Biochemist: The target is 3-hydroxyacyl-ACP dehydratase from Corallincola: MELPTVSDVITSEASVTLQMTIDDALPYFKGHFPNAPILPGVALLNWAEHFAKQYFILNAVFKGVDNLKFQQVVKPCSLLNLSLSYNQEKQSVQFEYTSPEHKHASGRILFTS

The starting antibody Fv is: VH: QVQLVQSGAEVKKPGSSVKVSCKASGGTIRGYLISWVRQAPGQGLEWMGWILVIHGVTNYAQKFQGRVIITADESSNTAYMELNSLKSEDTAVYYCAKNDGKKPGKVIRITPGYLDIWGQGTMVTVSS VL: DIVLTQTPLSLPVSLGDQASISCRSSQSLLYRGLGNVLHWYLQKPGQSPKLLIYKASNRASGVPDRFSGSGSGTDFTLKISRVEAEDLGVYFCSQGTLYPPMTFGAGTKLELK

Backbone model:
Amino acid sequence: MELPTVSDVITSEASVTLQMTIDDALPYFKGHFPNAPILPGVALLNWAEHFAKQYFILNAVFKGVDNLKFQQVVKPCSLLNLSLSYNQEKQSVQFEYTSPEHKHASGRILFTS
Amino acid sequence: QVQLVQSGAEVKKPGSSVKVSCKASGGTIRGYLISWVRQAPGQGLEWMGWILVIHGVTNYAQKFQGRVIITADESSNTAYMELNSLKSEDTAVYYCAKNDGKKPGKVIRITPGYLDIWGQGTMVTVSS
Amino acid sequence: DIVLTQTPLSLPVSLGDQASISCRSSQSLLYRGLGNVLHWYLQKPGQSPKLLIYKASNRASGVPDRFSGSGSGTDFTLKISRVEAEDLGVYFCSQGTLYPPMTFGAGTKLELK
């Protein structure tokens, strides 16, 4: 899995926002699609899980995801925010992908407690 | 004013380990991204890894993966770098350094990629 | 890894001279939405490195205006309009964001003739 370029981190104890640049050189755009580069929804979910583990629940095992929504597609862009909010009691992480003009994806990742 | 003060010079034998400390003053280490950078005698700078202290998140250079452990202790306001299985080519000055960060209230903004405050360096000599 | 090539490796000067140091990157450091992620440090004799210029052209706090940075993409320049004795030492360029690994140039030693 290739990770995105992260330009800035805005963080508190229970939340983190990763400000990303989505470069058209990312391998996820190869063949997806000619003349219409679109980031696959599975890449967004995999990144959200990776960072949720890294920032909040390092040794946790992925249990599932609920309320998964894909709205506006993600194309190469200068700013895509991944916001993660940790709920320690439920062992879950809410994620949301936004840009200045759009909401792109959201969901809640569940981990084994 | 933020300062980073490192532990003193060390002489080590090959195969042993070293743990260098980096104590912050004038600010709380919790709000920092701390990098470790080394410089062999007469050589350039080599990035080893960083820790984002508030979460304990680390990232290591591939060359050091499996040999380096970067940690932080918020109660003593100190970051640490431990390098295991020392070789003579690990002889270097080891620096800790931090990224510029802003802490308006409990929210911390860190712009990684450049290091605004550096420790004084710790010479580690590895010789038989 | 991104390779940074500095030229010259040694730059003999007289006090009052203009000095110019080049840093060339193996790939573009111009990131969409971030600008040029290239930084300059000075290491004076017997001291640790000190930040001079960040993001190609921004002077760090307390850095005199005789220091300037320029360039974009793969080619970057640090200039000193009139060299003073306190400017002697080794200049390093560097690159990196949060997740691409940071790398440094080999250094340029600014020294008296």

Structural biologist: All the structures and outcomes we discuss are computed predictions, not measurements.

Biochemist: Numbering sequentially along each chain, the first trial changes light tyrosine 99 to glycine and light proline 100 to tyrosine. True or false: this would boost affinity.

Structural biologist: False; predicted affinity falls sharply. Light Tyr99 lies against target Val6, Phe51 and Gln54 and hydrogen-bonds to Gln54 and Tyr55, while light Pro100 only grazes target Thr5. The variant cannot be placed reliably on the target. Losing that tyrosine is a plausible cause, though the mutations come together. The starting design remains our reference.

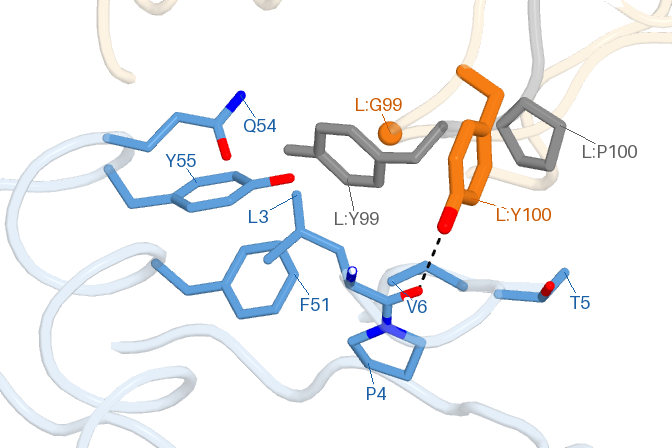
Light tyrosine 99 to glycine and proline 100 to tyrosine near target Thr5, Val6, Phe51, Gln54 and Tyr55, with old side chains gray, new ones orange and target residues blue. These views use one predicted model apiece and draw its polar contacts as dashes; the text goes by what most predictions agree on, which may be fewer bonds.

Biochemist: Does light glycine 33 to threonine impair binding?

Structural biologist: No; predicted binding is left about intact. Glycine brushes target Ser78, whereas threonine rests on Leu79. Meanwhile, light Arg32 loses its backbone hydrogen bond to target Thr21 and its contact with Pro76, so gain and loss may cancel. The reference stays.

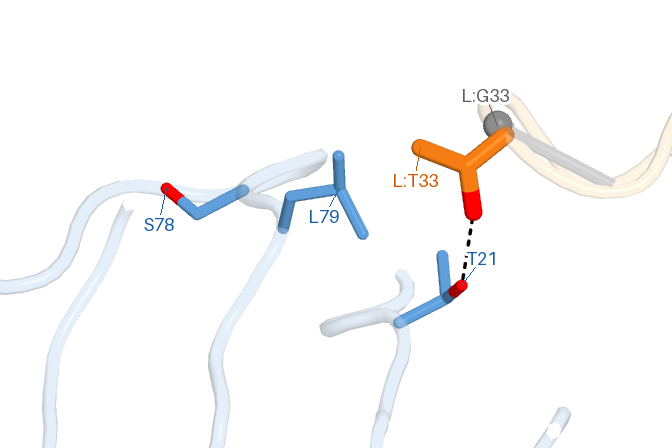
Light glycine 33 to threonine, with target Thr21, Ser78 and Leu79.

Biochemist: Does heavy isoleucine 108 to leucine make the antibody less effective at binding?

Structural biologist: No; it is modelled as about equally effective. Both residues form a backbone-to-backbone hydrogen bond with target Thr11, which needs no particular side chain. Leucine adds packing there, but contacts from heavy Ile54 to target Ser12 and heavy Pro112 to target Ser7 disappear. Isoleucine stays.

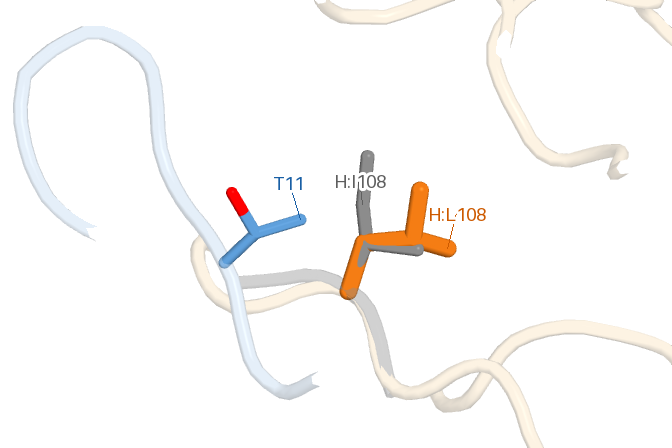
Heavy isoleucine 108 to leucine beside target Thr11.

Biochemist: True or false: heavy tyrosine 114 to isoleucine, with light proline 100 to threonine, would raise affinity.

Structural biologist: True, predicted affinity goes up, and this becomes the reference. Neither residue at heavy 114 holds a steady target contact, and light 100 loses its faint touch on target Thr5. Elsewhere, heavy Ile110 gains packing against target Val9, and light Arg32 trades its hydrogen bond to target Thr21 for one to the Cys77 backbone. Some packing on target Thr11 and Asp8 is lost. The two CDR3 loops may settle differently, but the contacts give no clear explanation and single out neither mutation.

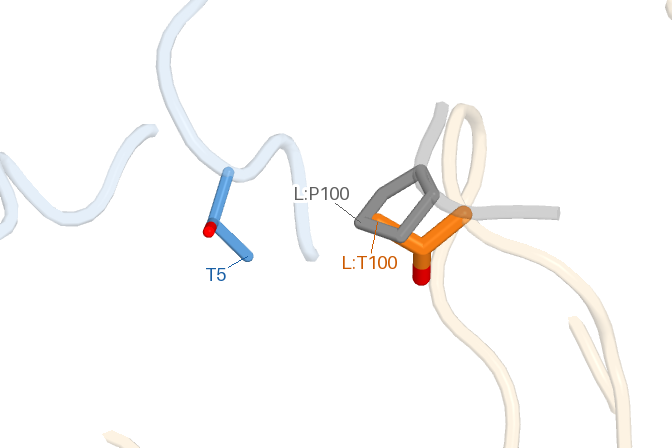
Light proline 100 to threonine beside target Thr5.

Biochemist: Does heavy isoleucine 54 to glutamine, with heavy arginine 109 to tryptophan, impair binding?

Structural biologist: Yes, predicted binding is severely impaired. In the reference, heavy Ile54 in CDR-H2 sits against target Ser12 and Glu13, while heavy Arg109 in CDR-H3 forms a salt bridge with target Asp8 and leans on Ile10. No dependable bound arrangement emerges for the variant, so there are no new contacts to interpret. The pair is dropped.

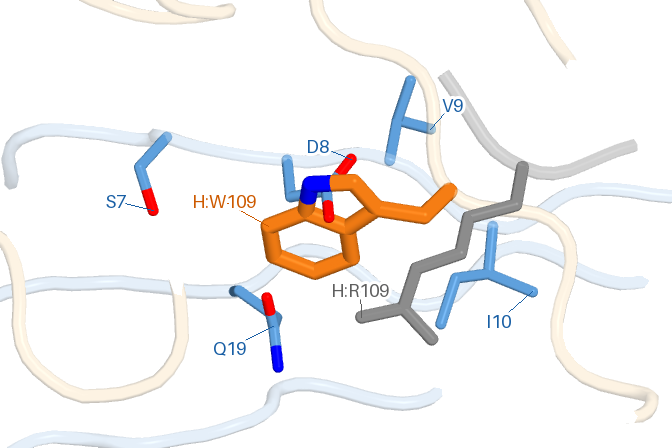
Heavy arginine 109 to tryptophan, overlaid on the reference pose near target Asp8, Ile10 and Gln19.

Biochemist: Does heavy arginine 109 to tryptophan, now with light threonine 97 to leucine, render the antibody less effective?

Structural biologist: No, it is predicted to bind more effectively, and both mutations enter the reference. Tryptophan gives up the salt bridge but hydrogen-bonds to target Asp8 and covers Asp8 and Ile10. Light Thr97 packs against target Thr5, whereas leucine only skims Thr5 and Val6. Light Leu98 also loses its backbone bond to target Val6. Neither mutation can take the credit from this trial alone. Since tryptophan is tolerated here, glutamine at heavy 54 looks the likelier problem in the previous one.

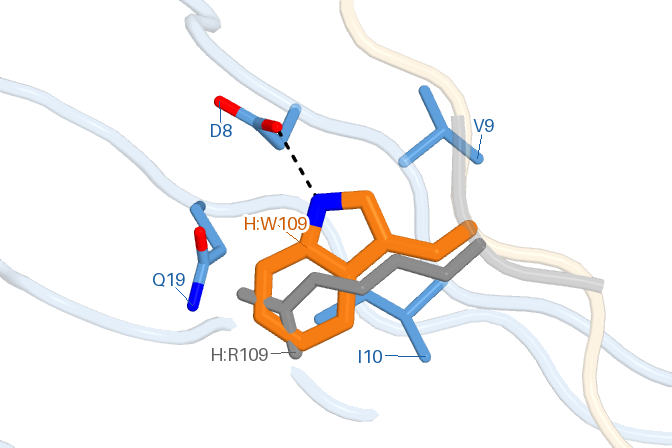
Heavy arginine 109 to tryptophan, with target Asp8, Val9, Ile10 and Gln19.

Biochemist: True or false: light leucine 34 to phenylalanine, with light leucine 98 to lysine, would boost affinity.

Structural biologist: False; computed affinity drops steeply. Light Leu34 contacts target Ser7, and light Leu98 nestles against target Val6 and Val9. The variant finds no convincing position on the target. A charge beside two valines is probably costly, although the bulkier phenylalanine could also interfere. Both leucines stay.

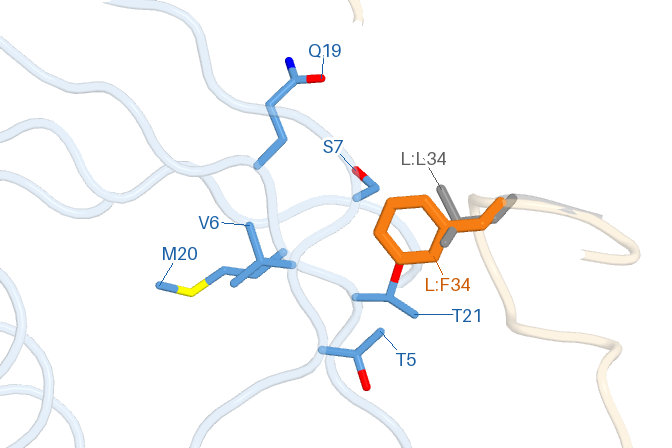
Light leucine 34 to phenylalanine, overlaid on the reference pose near target Ser7, Gln19 and Thr21.

Biochemist: Does light leucine 34 to threonine, with light leucine 98 to tyrosine, impair binding?

Structural biologist: Yes, modelled binding is greatly impaired, so the reference holds. Threonine keeps the contact with target Ser7 and adds a hydrogen bond to Asp8. Tyrosine still meets target Val6 and Val9, restores the backbone bond to Val6, and both packs against and hydrogen-bonds to target Tyr55. These contacts do not explain the loss, and they show that a richer-looking interface can fare worse.

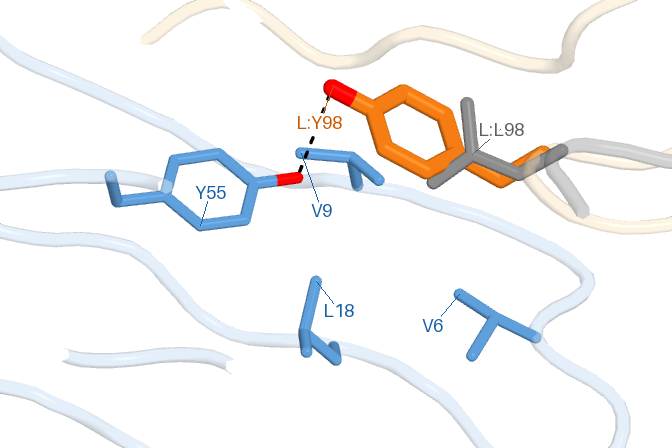
Light leucine 98 to tyrosine among target Val6, Val9, Leu18 and Tyr55.

Biochemist: Does reverting heavy tryptophan 109 to arginine make binding less effective?

Structural biologist: No; it is expected to be about equally effective, and tryptophan stays. Arginine replaces tryptophan's hydrogen bond and packing at target Asp8 with a salt bridge, still touches Ile10, and hydrogen-bonds to Gln19. Either chemistry seems to suit this strand. That points to light Leu97 as the source of the earlier gain, though its faint contacts do not show why.

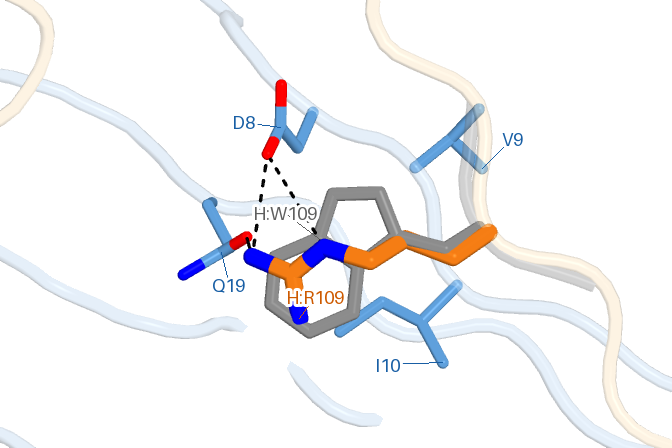
Heavy tryptophan 109 to arginine, with target Asp8, Val9, Ile10 and Gln19.

Biochemist: True or false: heavy arginine 30 to glycine, with light tyrosine 99 to serine, would increase affinity.

Structural biologist: False; predicted affinity goes down. Glycine removes the salt bridge to target Glu13. Serine touches target Val6 and hydrogen-bonds to its backbone, but loses tyrosine's reach to Phe51, Gln54 and Tyr55 on the target helix. Either loss could matter, and neither mutation is kept.

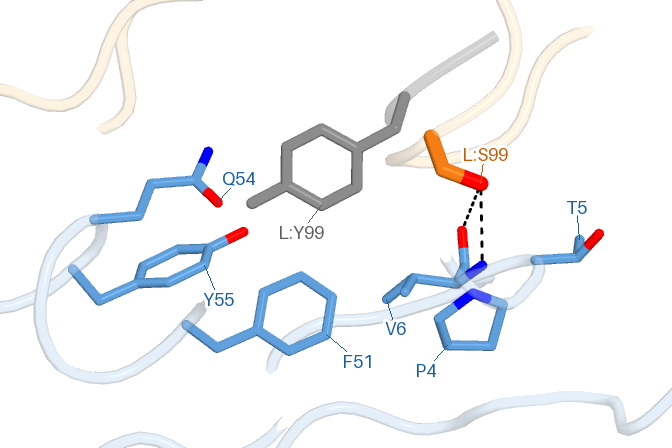
Light tyrosine 99 to serine near target Val6, Phe51, Gln54 and Tyr55.

Biochemist: Does heavy glycine 56 to tyrosine, with heavy tryptophan 109 to lysine, impair binding?

Structural biologist: No; computed binding is essentially intact. Heavy 56 makes no lasting target contact as either residue. Lysine loses tryptophan's contacts with target Asp8 but still lies on Ile10. Arginine, tryptophan and lysine all offer Ile10 a nonpolar surface, which may matter more than charge. The reference is unchanged.

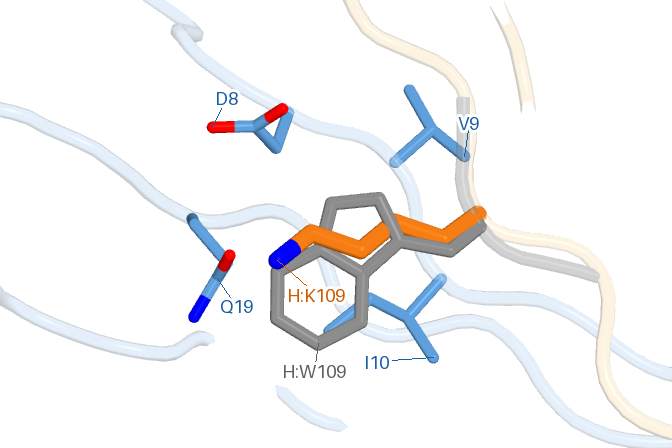
Heavy tryptophan 109 to lysine, with target Asp8, Val9, Ile10 and Gln19.

Biochemist: Does heavy glycine 101 to serine render the antibody less effective?

Structural biologist: No, it is predicted to bind more effectively, and becomes the reference. Neither residue steadily touches the target, but light Leu98 regains its backbone hydrogen bond with target Val6. Serine allows less backbone freedom than glycine and might steady CDR-H3, though that is an inference.

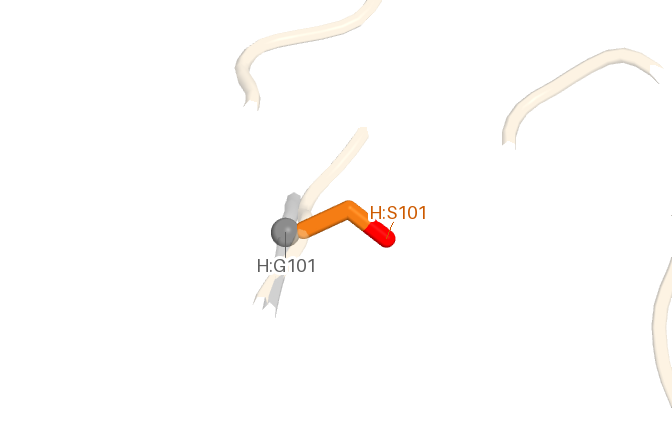
Heavy glycine 101 to serine, with no target residue near enough to draw.

Biochemist: True or false: light leucine 98 to phenylalanine, with light tyrosine 99 to tryptophan, would boost affinity.

Structural biologist: False; expected affinity is far lower. The original CDR-L3 pair spans target Val6, Val9 and the helix at Phe51, Gln54 and Tyr55. With the larger side chains, no trustworthy complex is predicted. Crowding at either position is a possible reason. The reference stands.

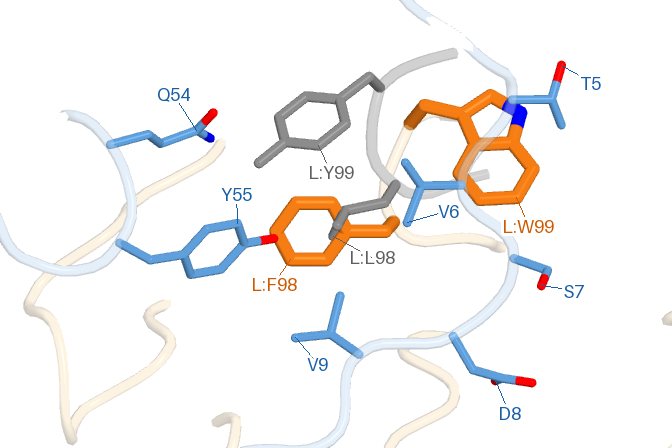
Light leucine 98 to phenylalanine and tyrosine 99 to tryptophan near target Val6, Val9, Gln54 and Tyr55.

Biochemist: Does light leucine 34 to valine impair binding?

Structural biologist: No; predicted binding stays about level, and leucine is retained. Valine preserves the packing on target Ser7, and heavy His55 gains a hydrogen bond to the target Tyr55 backbone without evident benefit. A smaller aliphatic side chain apparently suffices here.

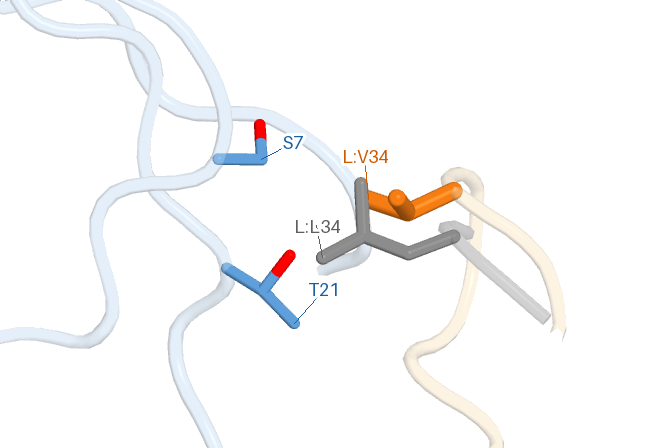
Light leucine 34 to valine beside target Ser7 and Thr21.

Biochemist: Which design is best overall?

Structural biologist: The current reference, predicted to bind far better than the start. It carries heavy Ser101, Trp109 and Ile114, with light Leu97 and Thr100: VH: QVQLVQSGAEVKKPGSSVKVSCKASGGTIRGYLISWVRQAPGQGLEWMGWILVIHGVTNYAQKFQGRVIITADESSNTAYMELNSLKSEDTAVYYCAKNDSKKPGKVIWITPGILDIWGQGTMVTVSS VL: DIVLTQTPLSLPVSLGDQASISCRSSQSLLYRGLGNVLHWYLQKPGQSPKLLIYKASNRASGVPDRFSGSGSGTDFTLKISRVEAEDLGVYFCSQGLLYTPMTFGAGTKLELK

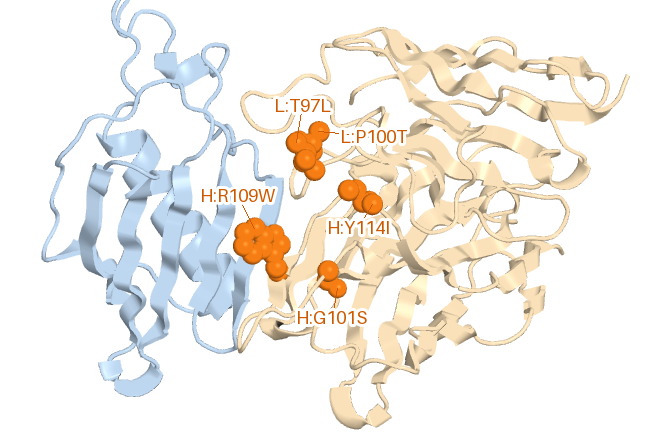
The final complex, with the target pale blue, the antibody pale orange and side chains that differ from the start as orange spheres.

Biochemist: What does this target want from a binder?

Structural biologist: The predictions favor a CDR-H3 that pairs with the target strand, with backbone hydrogen bonds from heavy 108 and 110 to target Thr11 and Val9. Heavy 108 accepts isoleucine or leucine, and heavy 109 accepts tryptophan, arginine or lysine against target Ile10. They also favor light Leu98 against target Val6 and Val9, light Tyr99 offering a ring and hydrogen bonds to the helix, and a modest aliphatic residue at light 34.

The best design keeps heavy Ile54 and His55 around target Ser12 and Glu13, and heavy Arg30 paired with that glutamate. The gains seem to come from positions with little direct contact, so those are worth exploring. Avoid charge or extra bulk at light 98, shrinking or enlarging light Tyr99, and glutamine at heavy 54, remembering that each of these warnings rests on paired mutations.